# Tuning a nanobody against a dynactin domain-containing protein

The target is a dynactin domain-containing protein from Spirurina, possibly a single domain of it. Its site is mostly helical, mixing nonpolar and charged side chains.

Target sequence: MRREHVTKSHKAEQWAQCAKFNYLLNALECVLRKFESAVQHCSVERLSRLAQLQLEMAAQERMIDQYIDLLKTDHLDENTSSANLEKGITYFQELFGILI

Starting nanobody: QVQLQESGGGLVQAGGSLRLSCAASGRTSGLLIMAWFRQTPGKEREFVAAIIWRRNRTLYADSVKGRLTISRGNAKNTVSLQMNVLKPDDTAVYYCAAFIREGLRLKAYWGQGTQVTVSS

Folding the sequences together gives this model.
């Protein structure tokens, strides 16, 4: 395999992985926008529950920040697993579904 | 980052009144809710009152309805809690909270708390 072809394949795979992460981060933003829109009808019970979950939410937010930093510093590549980000999105989807 | 400053706590006799105030400063553009919680030793924080910021919709715990009133203050990003007909059961540390959307983050910020003591 020629060096040029390996380099092009590696760059293409890297770009695809970055695109996947940007898509996943946009999906998370959509979840948070839906929550923001629904908060207008938030109940006392749901507001109290949100306050109790702050530490767990902060842990998920720190993980998301790590992936944003990898994108900003060009250190995200095809070997960077999306599994933890996908779990984080699911966490907020379930959390906001319960709170709505 | 957001900071919350509470004021107005103190000692009052049963049937008396107090007015608490809380101001949020810093990056408040995504402010969703400002609220008051209270806590007695050995118990979890208890919801007291909140304002849903965009709609100016108020919410109250059943235990305080008709006695406590949350409202926006005159200064930007400020709330007040007018506390009337106070009971010994209202004795607690009162915390201001702000729930803010910051980009891809949903954050709750808490004040240091102000002690309210109601004597019989």
């Amino acid at each position: 395999m020629r060096r040029e072809h390996v380099t092009k394949s590696h760059k293409a795979e890297q770009w695809a992985q970055c695109a996947k992460f940007n898509y996943l981060l946009n999906a998370l933003e959509c979840v948070l926008r839906k929550f923001e829109s629904a908060v207008q009808h938030c109940s006392v019970e749901r507001l109290s529950r949100l306050a109790q979950l702050q530490l767990e939410m902060a842990a998920q937010e720190r993980m998301i920040d790590q992936y944003i930093d990898l994108l900003k510093t060009d250190h995200l590549d095809e070997n960077t697993s999306s599994a933890n980000l996908e779990k984080g999105i699911t966490y907020f989807q379930e959390l906001f579904g319960i709170l709505i | 980052q957001v900071q919350l400053q509470e004021s107005g706590g103190g000692l009052v006799q049963a049937g008396g009144s107090l007015r608490l105030s809380c101001a949020a400063s810093g990056r408040t553009s995504g402010l969703l809710i400002m609220a008051w919680f209270r806590q007695t030793p050995g118990k979890e924080r208890e919801f007291v009152a909140a304002i849903i910021w965009r709609r100016n919709r108020t919410l109250y715990a059943d235990s305080v309805k008709g006695r406590l009133t949350i409202s926006r203050g005159n200064a930007k990003n400020t709330v007040s809690l007018q506390m009337n007909v106070l009971k010994p059961d209202d004795t607690a540390v009162y915390y201001c909270a702000a729930f803010i959307r910051e980009g891809l983050r949903l954050k709750a910020y808490w004040g240091q708390g102000t002690q309210v003591t109601v004597s019989s």

Numbering is sequential along each chain, with no antibody scheme. Target residues are always introduced as such, and all others belong to the binder. The structures and binding effects here are computer predictions, not measurements.

Each variant is built on the baseline, the best design so far. Its changes carry forward only if it is predicted to bind more tightly.

## Variant 1

Problem: F99 in CDR3 rests against target L47, L50 and A51. What does F99->L do?

Solution: The variant is predicted to bind more weakly, and has no reliable pose. The smaller leucine may fill this patch less well in the present surroundings.

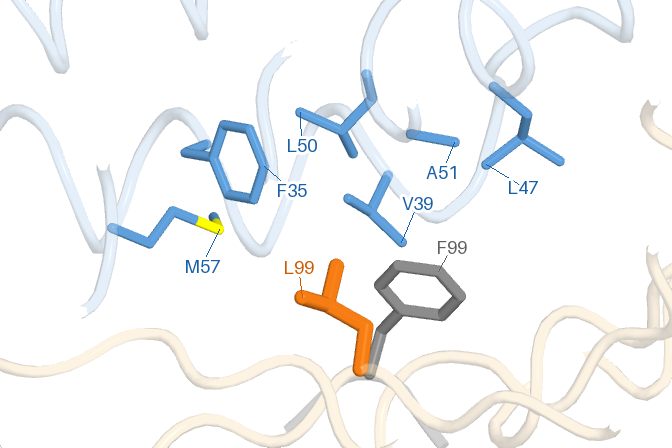
F99->L near target L47, L50 and A51, with the old side chain gray, the new one orange and target residues blue. These views use one predicted model apiece and draw its polar contacts as dashes; the discussion ignores those that don't recur across predictions.

## Variant 2

Problem: I33 in CDR1 touches target V39 and L47. R101 in CDR3 forms a salt bridge with target E36, close to the like-charged target R33. How do I33->E and R101->E fare?

Solution: Much weaker binding is predicted, with no dependable pose. Burying a charge at 33 and facing target E36 with another acid could both be costly.

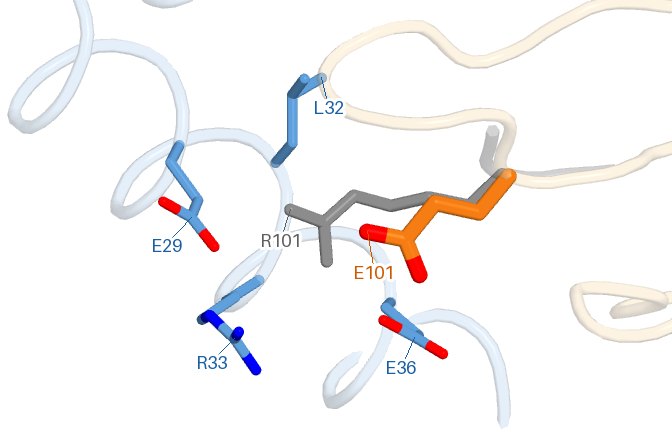
R101->E, overlaid on the earlier pose, near target E29, R33 and E36.

## Variant 3

Problem: In CDR3, E102 and G103 have no steady contacts. L104 meets target L25, E29 and I68, while R105 touches target E61 and pairs with target D65. What follows from E102->R, G103->P, L104->Y and R105->V?

Solution: This variant is predicted to bind more tightly and becomes the baseline. Y104 keeps the leucine's partners and adds target L28 and I64. V105 lies against target Q60 and E61, while R102 and P103 only graze the surface. L106 gains target L50 but loses its backbone hydrogen bond to target E61, which now forms a salt bridge with K107. The broader ring and a proline-stiffened loop may help, but their shares cannot be separated.

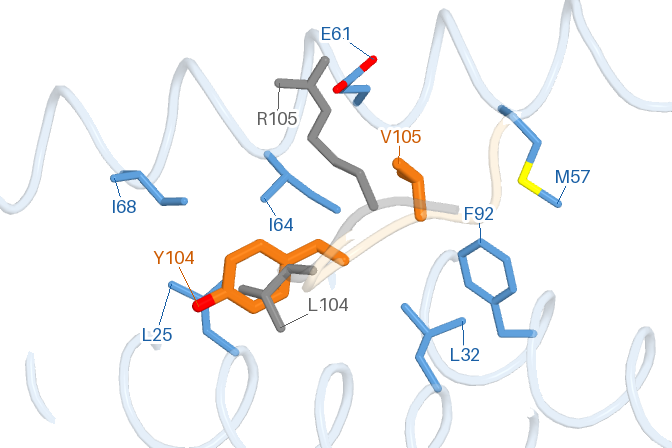
L104->Y and R105->V among target L25, E61, I64 and I68.

## Variant 4

Problem: In CDR1, L32 touches target F35 and E36, and I33 touches target V39 and L47. R55 in CDR2 makes a backbone hydrogen bond to target Q40, and L106 sits among target F35, L50 and M57. What about L32->T, I33->E, R55->L and L106->T?

Solution: The design is predicted to bind far more weakly and cannot be placed reliably. Three nonpolar contact residues turn polar at once, which probably spoils the packing.

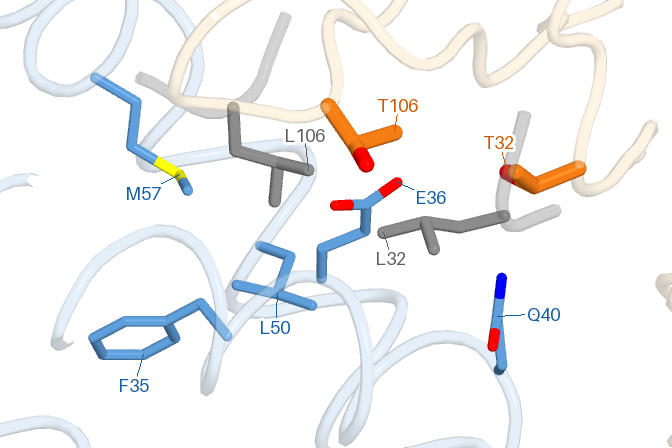
L106->T and L32->T near target F35, E36, L50 and M57.

## Variant 5

Problem: R101 lies along target L32, R33 and E36, forming a salt bridge with the last. What is the effect of R101->Y?

Solution: Predicted binding is weaker. Tyrosine touches the same three residues without the salt bridge. A bulky, rigid ring may be a poor match for this charged spot.

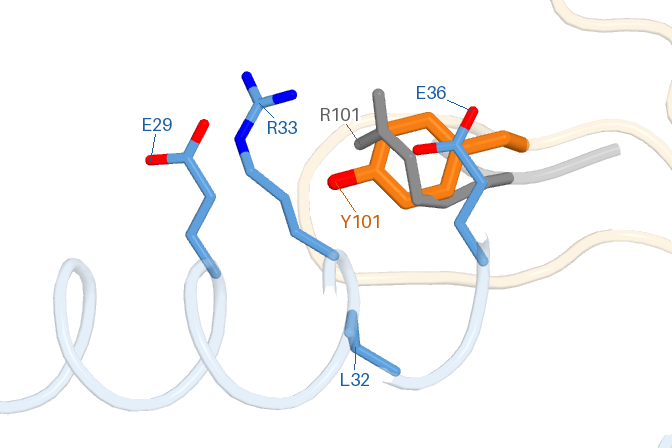
R101->Y beside target L32, R33 and E36.

## Variant 6

Problem: I52 in CDR2 contacts target V39 and Q40, and R55 also meets target Q40. V105 touches target Q60 and E61, and L106 touches target F35, L50 and M57. How do I52->V, R55->H, V105->I and L106->G turn out?

Solution: Together they give a design predicted to bind much more weakly, with an uncertain pose. Removing the L106 side chain from its nonpolar patch is one plausible cause.

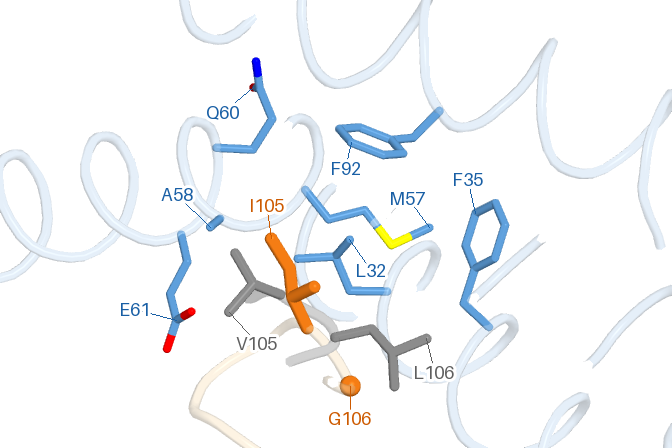
V105->I and L106->G near target F35, M57, Q60 and E61.

## Variant 7

Problem: R55 meets target Q40, F99 meets target L50 and A51, and R101 pairs with target E36. Y104 spans target L25, L28, E29, I64 and I68. What comes of R55->Q, F99->Y, R101->L and Y104->G?

Solution: The prediction is for far weaker binding, and no trustworthy pose emerges. Losing both the ring at 104 and the polar group at 101 may contribute.

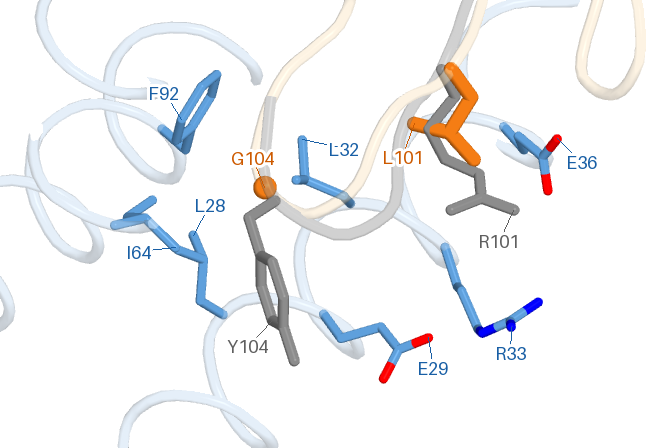
Y104->G and R101->L, overlaid on the earlier pose, near target L28, E29, E36 and I64.

## Variant 8

Problem: L59 in CDR2 touches target L47, and Y104 covers the patch around target L25 and I68. What happens with L59->Y and Y104->L?

Solution: The nanobody is predicted to bind much more weakly, and its placement is unclear. Leucine may cover less of the patch at 104, or tyrosine may crowd position 59.

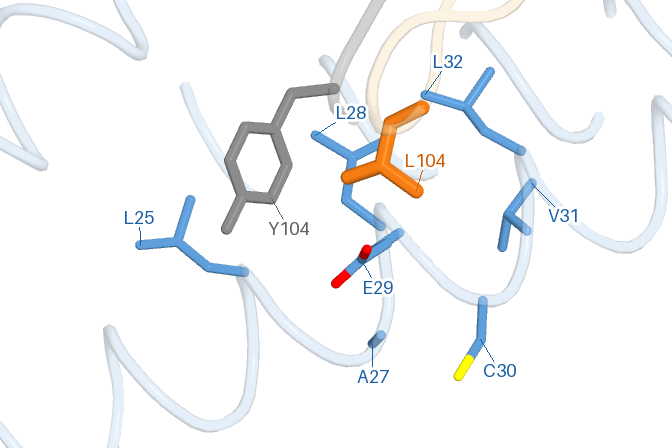
Y104->L, overlaid on the earlier pose, near target L25, L28 and E29.

## Variant 9

Problem: I52 sits on target V39 and Q40, and V105 on target Q60 and E61. What do I52->E and V105->S do?

Solution: Binding is predicted to weaken sharply, leaving no reliable pose. Both changes remove nonpolar surface, and a carboxylate beside target V39 is probably unfavorable.

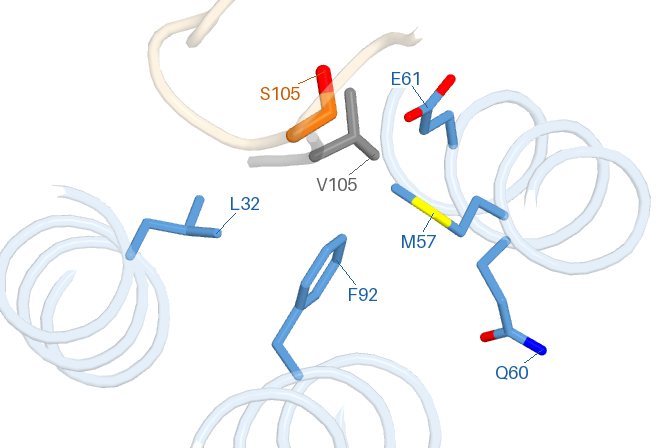
V105->S near target M57, Q60 and E61.

## Variant 10

Problem: R101 contacts target L32 and R33 and pairs with target E36. How does R101->S compare?

Solution: It is predicted to bind about as tightly, so the baseline keeps arginine. Serine hydrogen-bonds to target R33 and E36, and F99 picks up target L47. These bonds, with relief from charge repulsion, may offset the lost salt bridge.

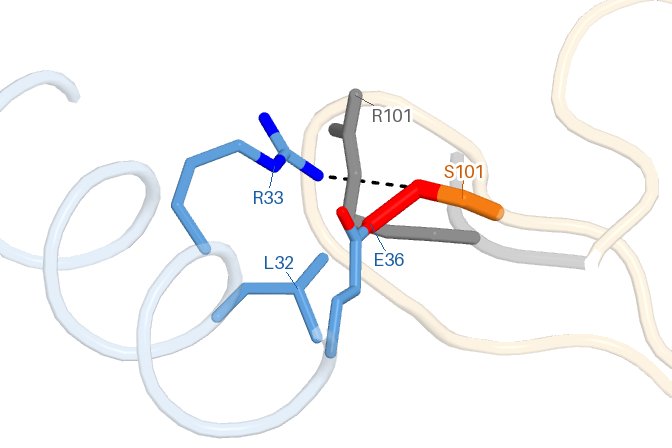
R101->S beside target L32, R33 and E36.

## Variant 11

Problem: Binder L32 rests on target F35 and E36, and I33 on target V39 and L47. What results from L32->R and I33->V?

Solution: The variant is predicted to bind far more weakly, without a credible pose. Arginine might seem to suit target E36, but it may fit badly beside target F35, and valine shortens the reach of position 33.

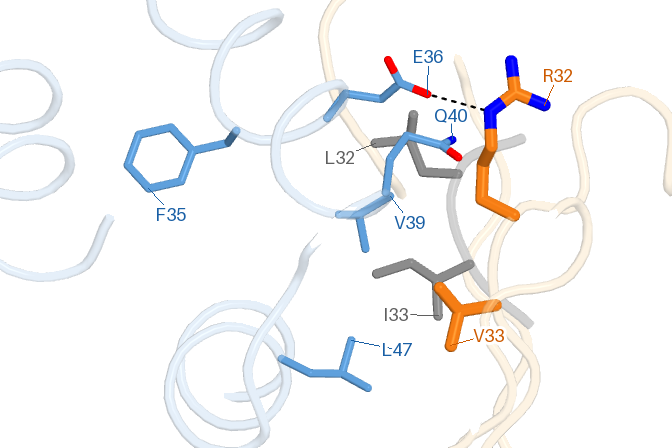
L32->R and I33->V near target F35, E36, V39 and L47.

## Variant 12

Problem: Binder L32 touches target F35 and E36. R57 in CDR2 lies against target H41 and hydrogen-bonds to the backbone of target Q40 and C42. What about L32->D with R57->K?

Solution: Predicted binding is much weaker and the pose is unresolved. Aspartate may repel target E36, while lysine keeps arginine's charge but probably cannot reproduce its hydrogen bonds.

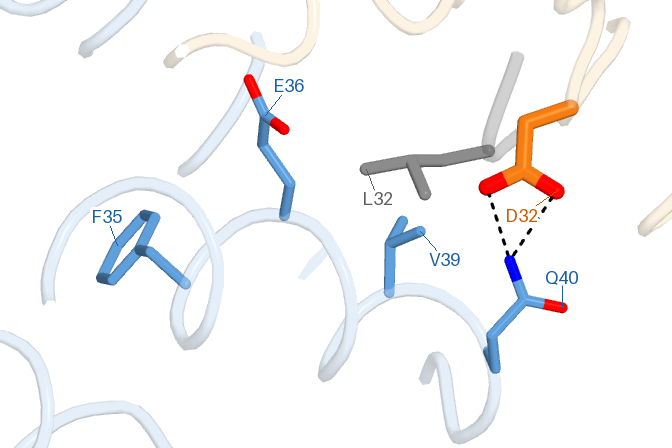
L32->D near target F35, E36 and V39.

## Variant 13

Problem: Binder L32 and R57 have the contacts just described. R54 in CDR2 touches target Q40, and K107 in CDR3 pairs with target E61. What if L32->D and R57->K come with R54->K and K107->R?

Solution: This design too is predicted to bind far more weakly, with no dependable pose. The two added swaps preserve charge and appear not to compensate for the other pair.

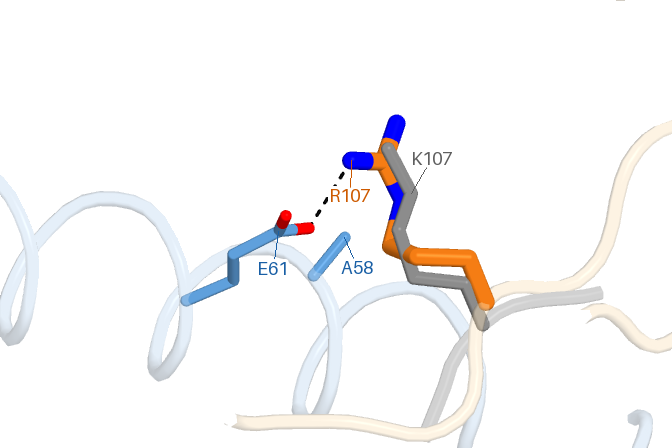
K107->R near target A58 and E61.

## Variant 14

Problem: A50 in CDR2 just brushes target L47, and F99 rests on target L50 and A51. How do A50->P and F99->L fare?

Solution: With both changes the nanobody is predicted to bind more tightly, and they enter the baseline. P50 grazes target L47, and L99 lightly meets target F35, L50 and L55. Framework F47 trades target V44 and L47 for target S48. Target L47 passes from binder I33 to binder I52, and R55 gains target H41.

F99->L alone was unfavorable in the starting design, so its effect seems to depend on P50 or the altered CDR3. The light contacts do not explain the gain.

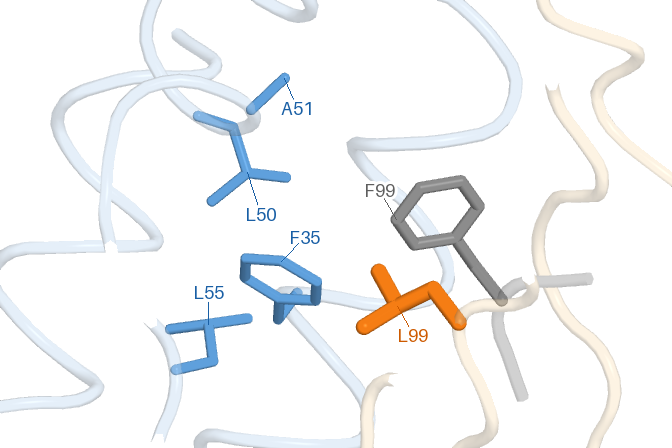
F99->L among target F35, L50, A51 and L55.

## Variant 15

Problem: R101 and K107 form salt bridges with target E36 and E61, respectively. Y104 covers the patch around target L25 and I68, and V105 touches target M57, Q60 and E61. What follows from R101->L, Y104->G, V105->L and K107->Y?

Solution: Far weaker binding is predicted, and the binder has no reliable placement. Variant 7 shares the changes at 101 and 104, which casts suspicion on them without isolating either.

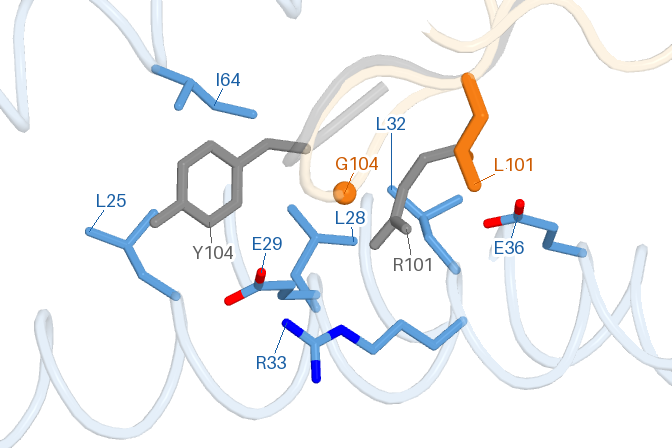
Y104->G and R101->L, overlaid on the earlier pose, near target L25, E29, E36 and I64.

## Variant 16

Problem: R57 leans on target H41 and hydrogen-bonds to the backbone of target C42. What does R57->Y do?

Solution: With this one change, the design is predicted to bind much more weakly. Tyrosine finds no lasting contact, and R55 loses its packing against target Q40 and H41. Arginine probably anchors this stretch of CDR2 where the target helix ends.

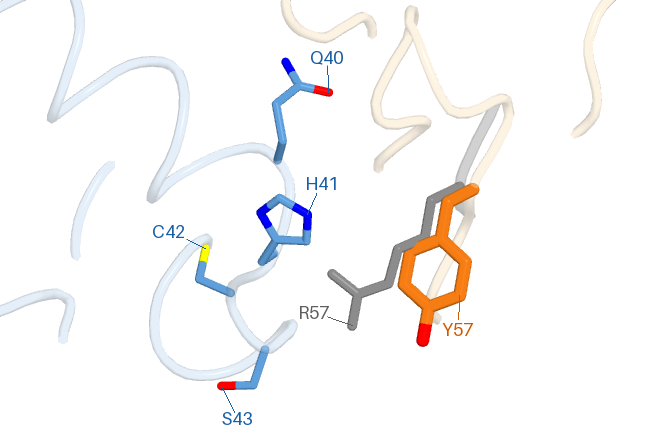
R57->Y near target Q40, H41, C42 and S43.

## Variant 17

Problem: K107 lies against target E61 and forms a salt bridge with it. What is the effect of K107->G?

Solution: The variant is predicted to bind more tightly and becomes the baseline. G107 only skims target M57. F47 regains target V44, P50 settles against target L47, and L99 reaches target M57. Meanwhile I52, Y104 and V105 lose target V39, I64 and Q60, respectively. Glycine's flexibility may let the loop seat better, outweighing the lost salt bridge.

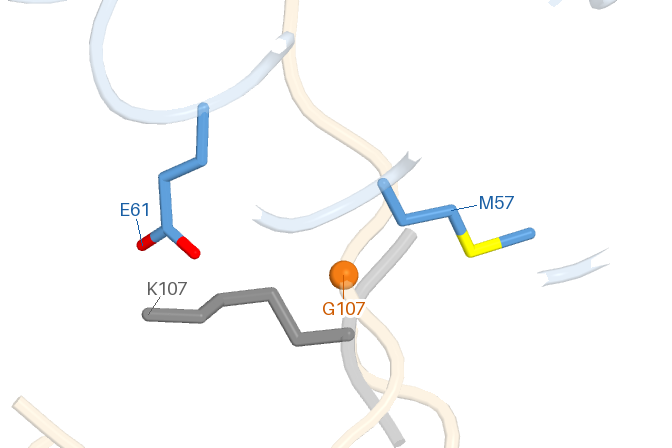
K107->G near target M57 and E61.

## Variant 18

Problem: L99 contacts target F35 and M57. What happens with L99->F?

Solution: Predicted binding is essentially unchanged, so leucine stays. Phenylalanine meets target L50 instead, while P50 loses target L47 and L106 loses target L32. In this setting the two side chains seem to offer comparable packing.

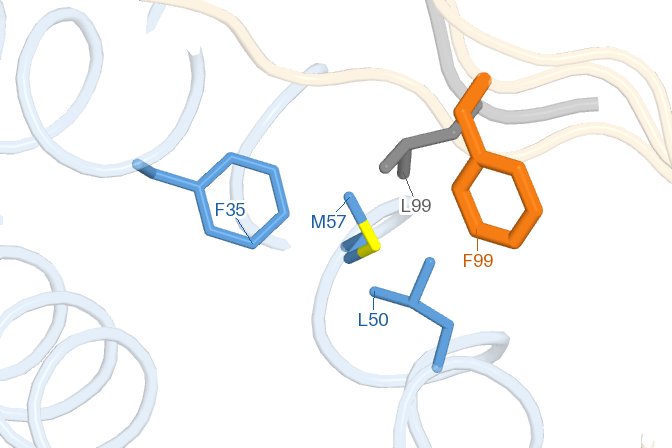
L99->F among target F35, L50 and M57.

## The final design

Variant 17 is the best overall and is predicted to bind far more tightly than the start. It carries A50->P, F99->L, E102->R, G103->P, L104->Y, R105->V and K107->G.

Final sequence: QVQLQESGGGLVQAGGSLRLSCAASGRTSGLLIMAWFRQTPGKEREFVAPIIWRRNRTLYADSVKGRLTISRGNAKNTVSLQMNVLKPDDTAVYYCAALIRRPYVLGAYWGQGTQVTVSS

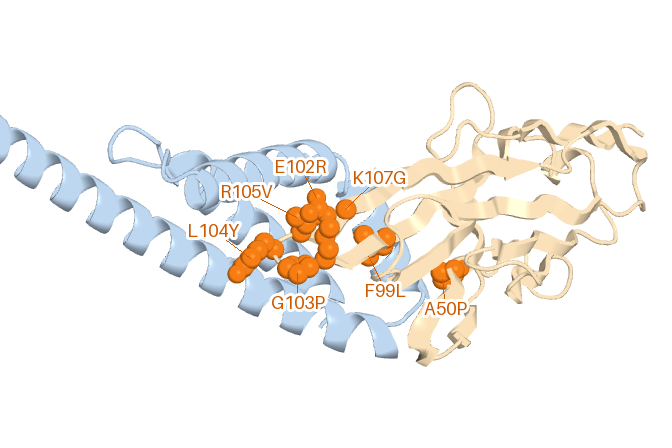
The final complex, with the target pale blue, the binder pale orange and side chains that differ from the start as orange spheres.

## What this target wants

The predictions favor a nonpolar CDR3 core, with leucine or phenylalanine at 99 in the final setting, L106 against target F35 and M57, and Y104 over target L25 and I68. Nonpolar residues at 32, 33, 50 and 52 extend the interface, though the evidence for these, as for 104 and 106, comes from combined changes.

Single changes favor arginine over tyrosine at 57, by the backbone of target C42, and glycine over lysine at 107. Position 101 accepts arginine or serine as a polar partner for target E36. In the final model, R102 also pairs with target E61 and D65.

The predictions disfavor tyrosine at 57 or 101, and combinations that put charges at 32, 33 or 52 or glycine at 104 or 106.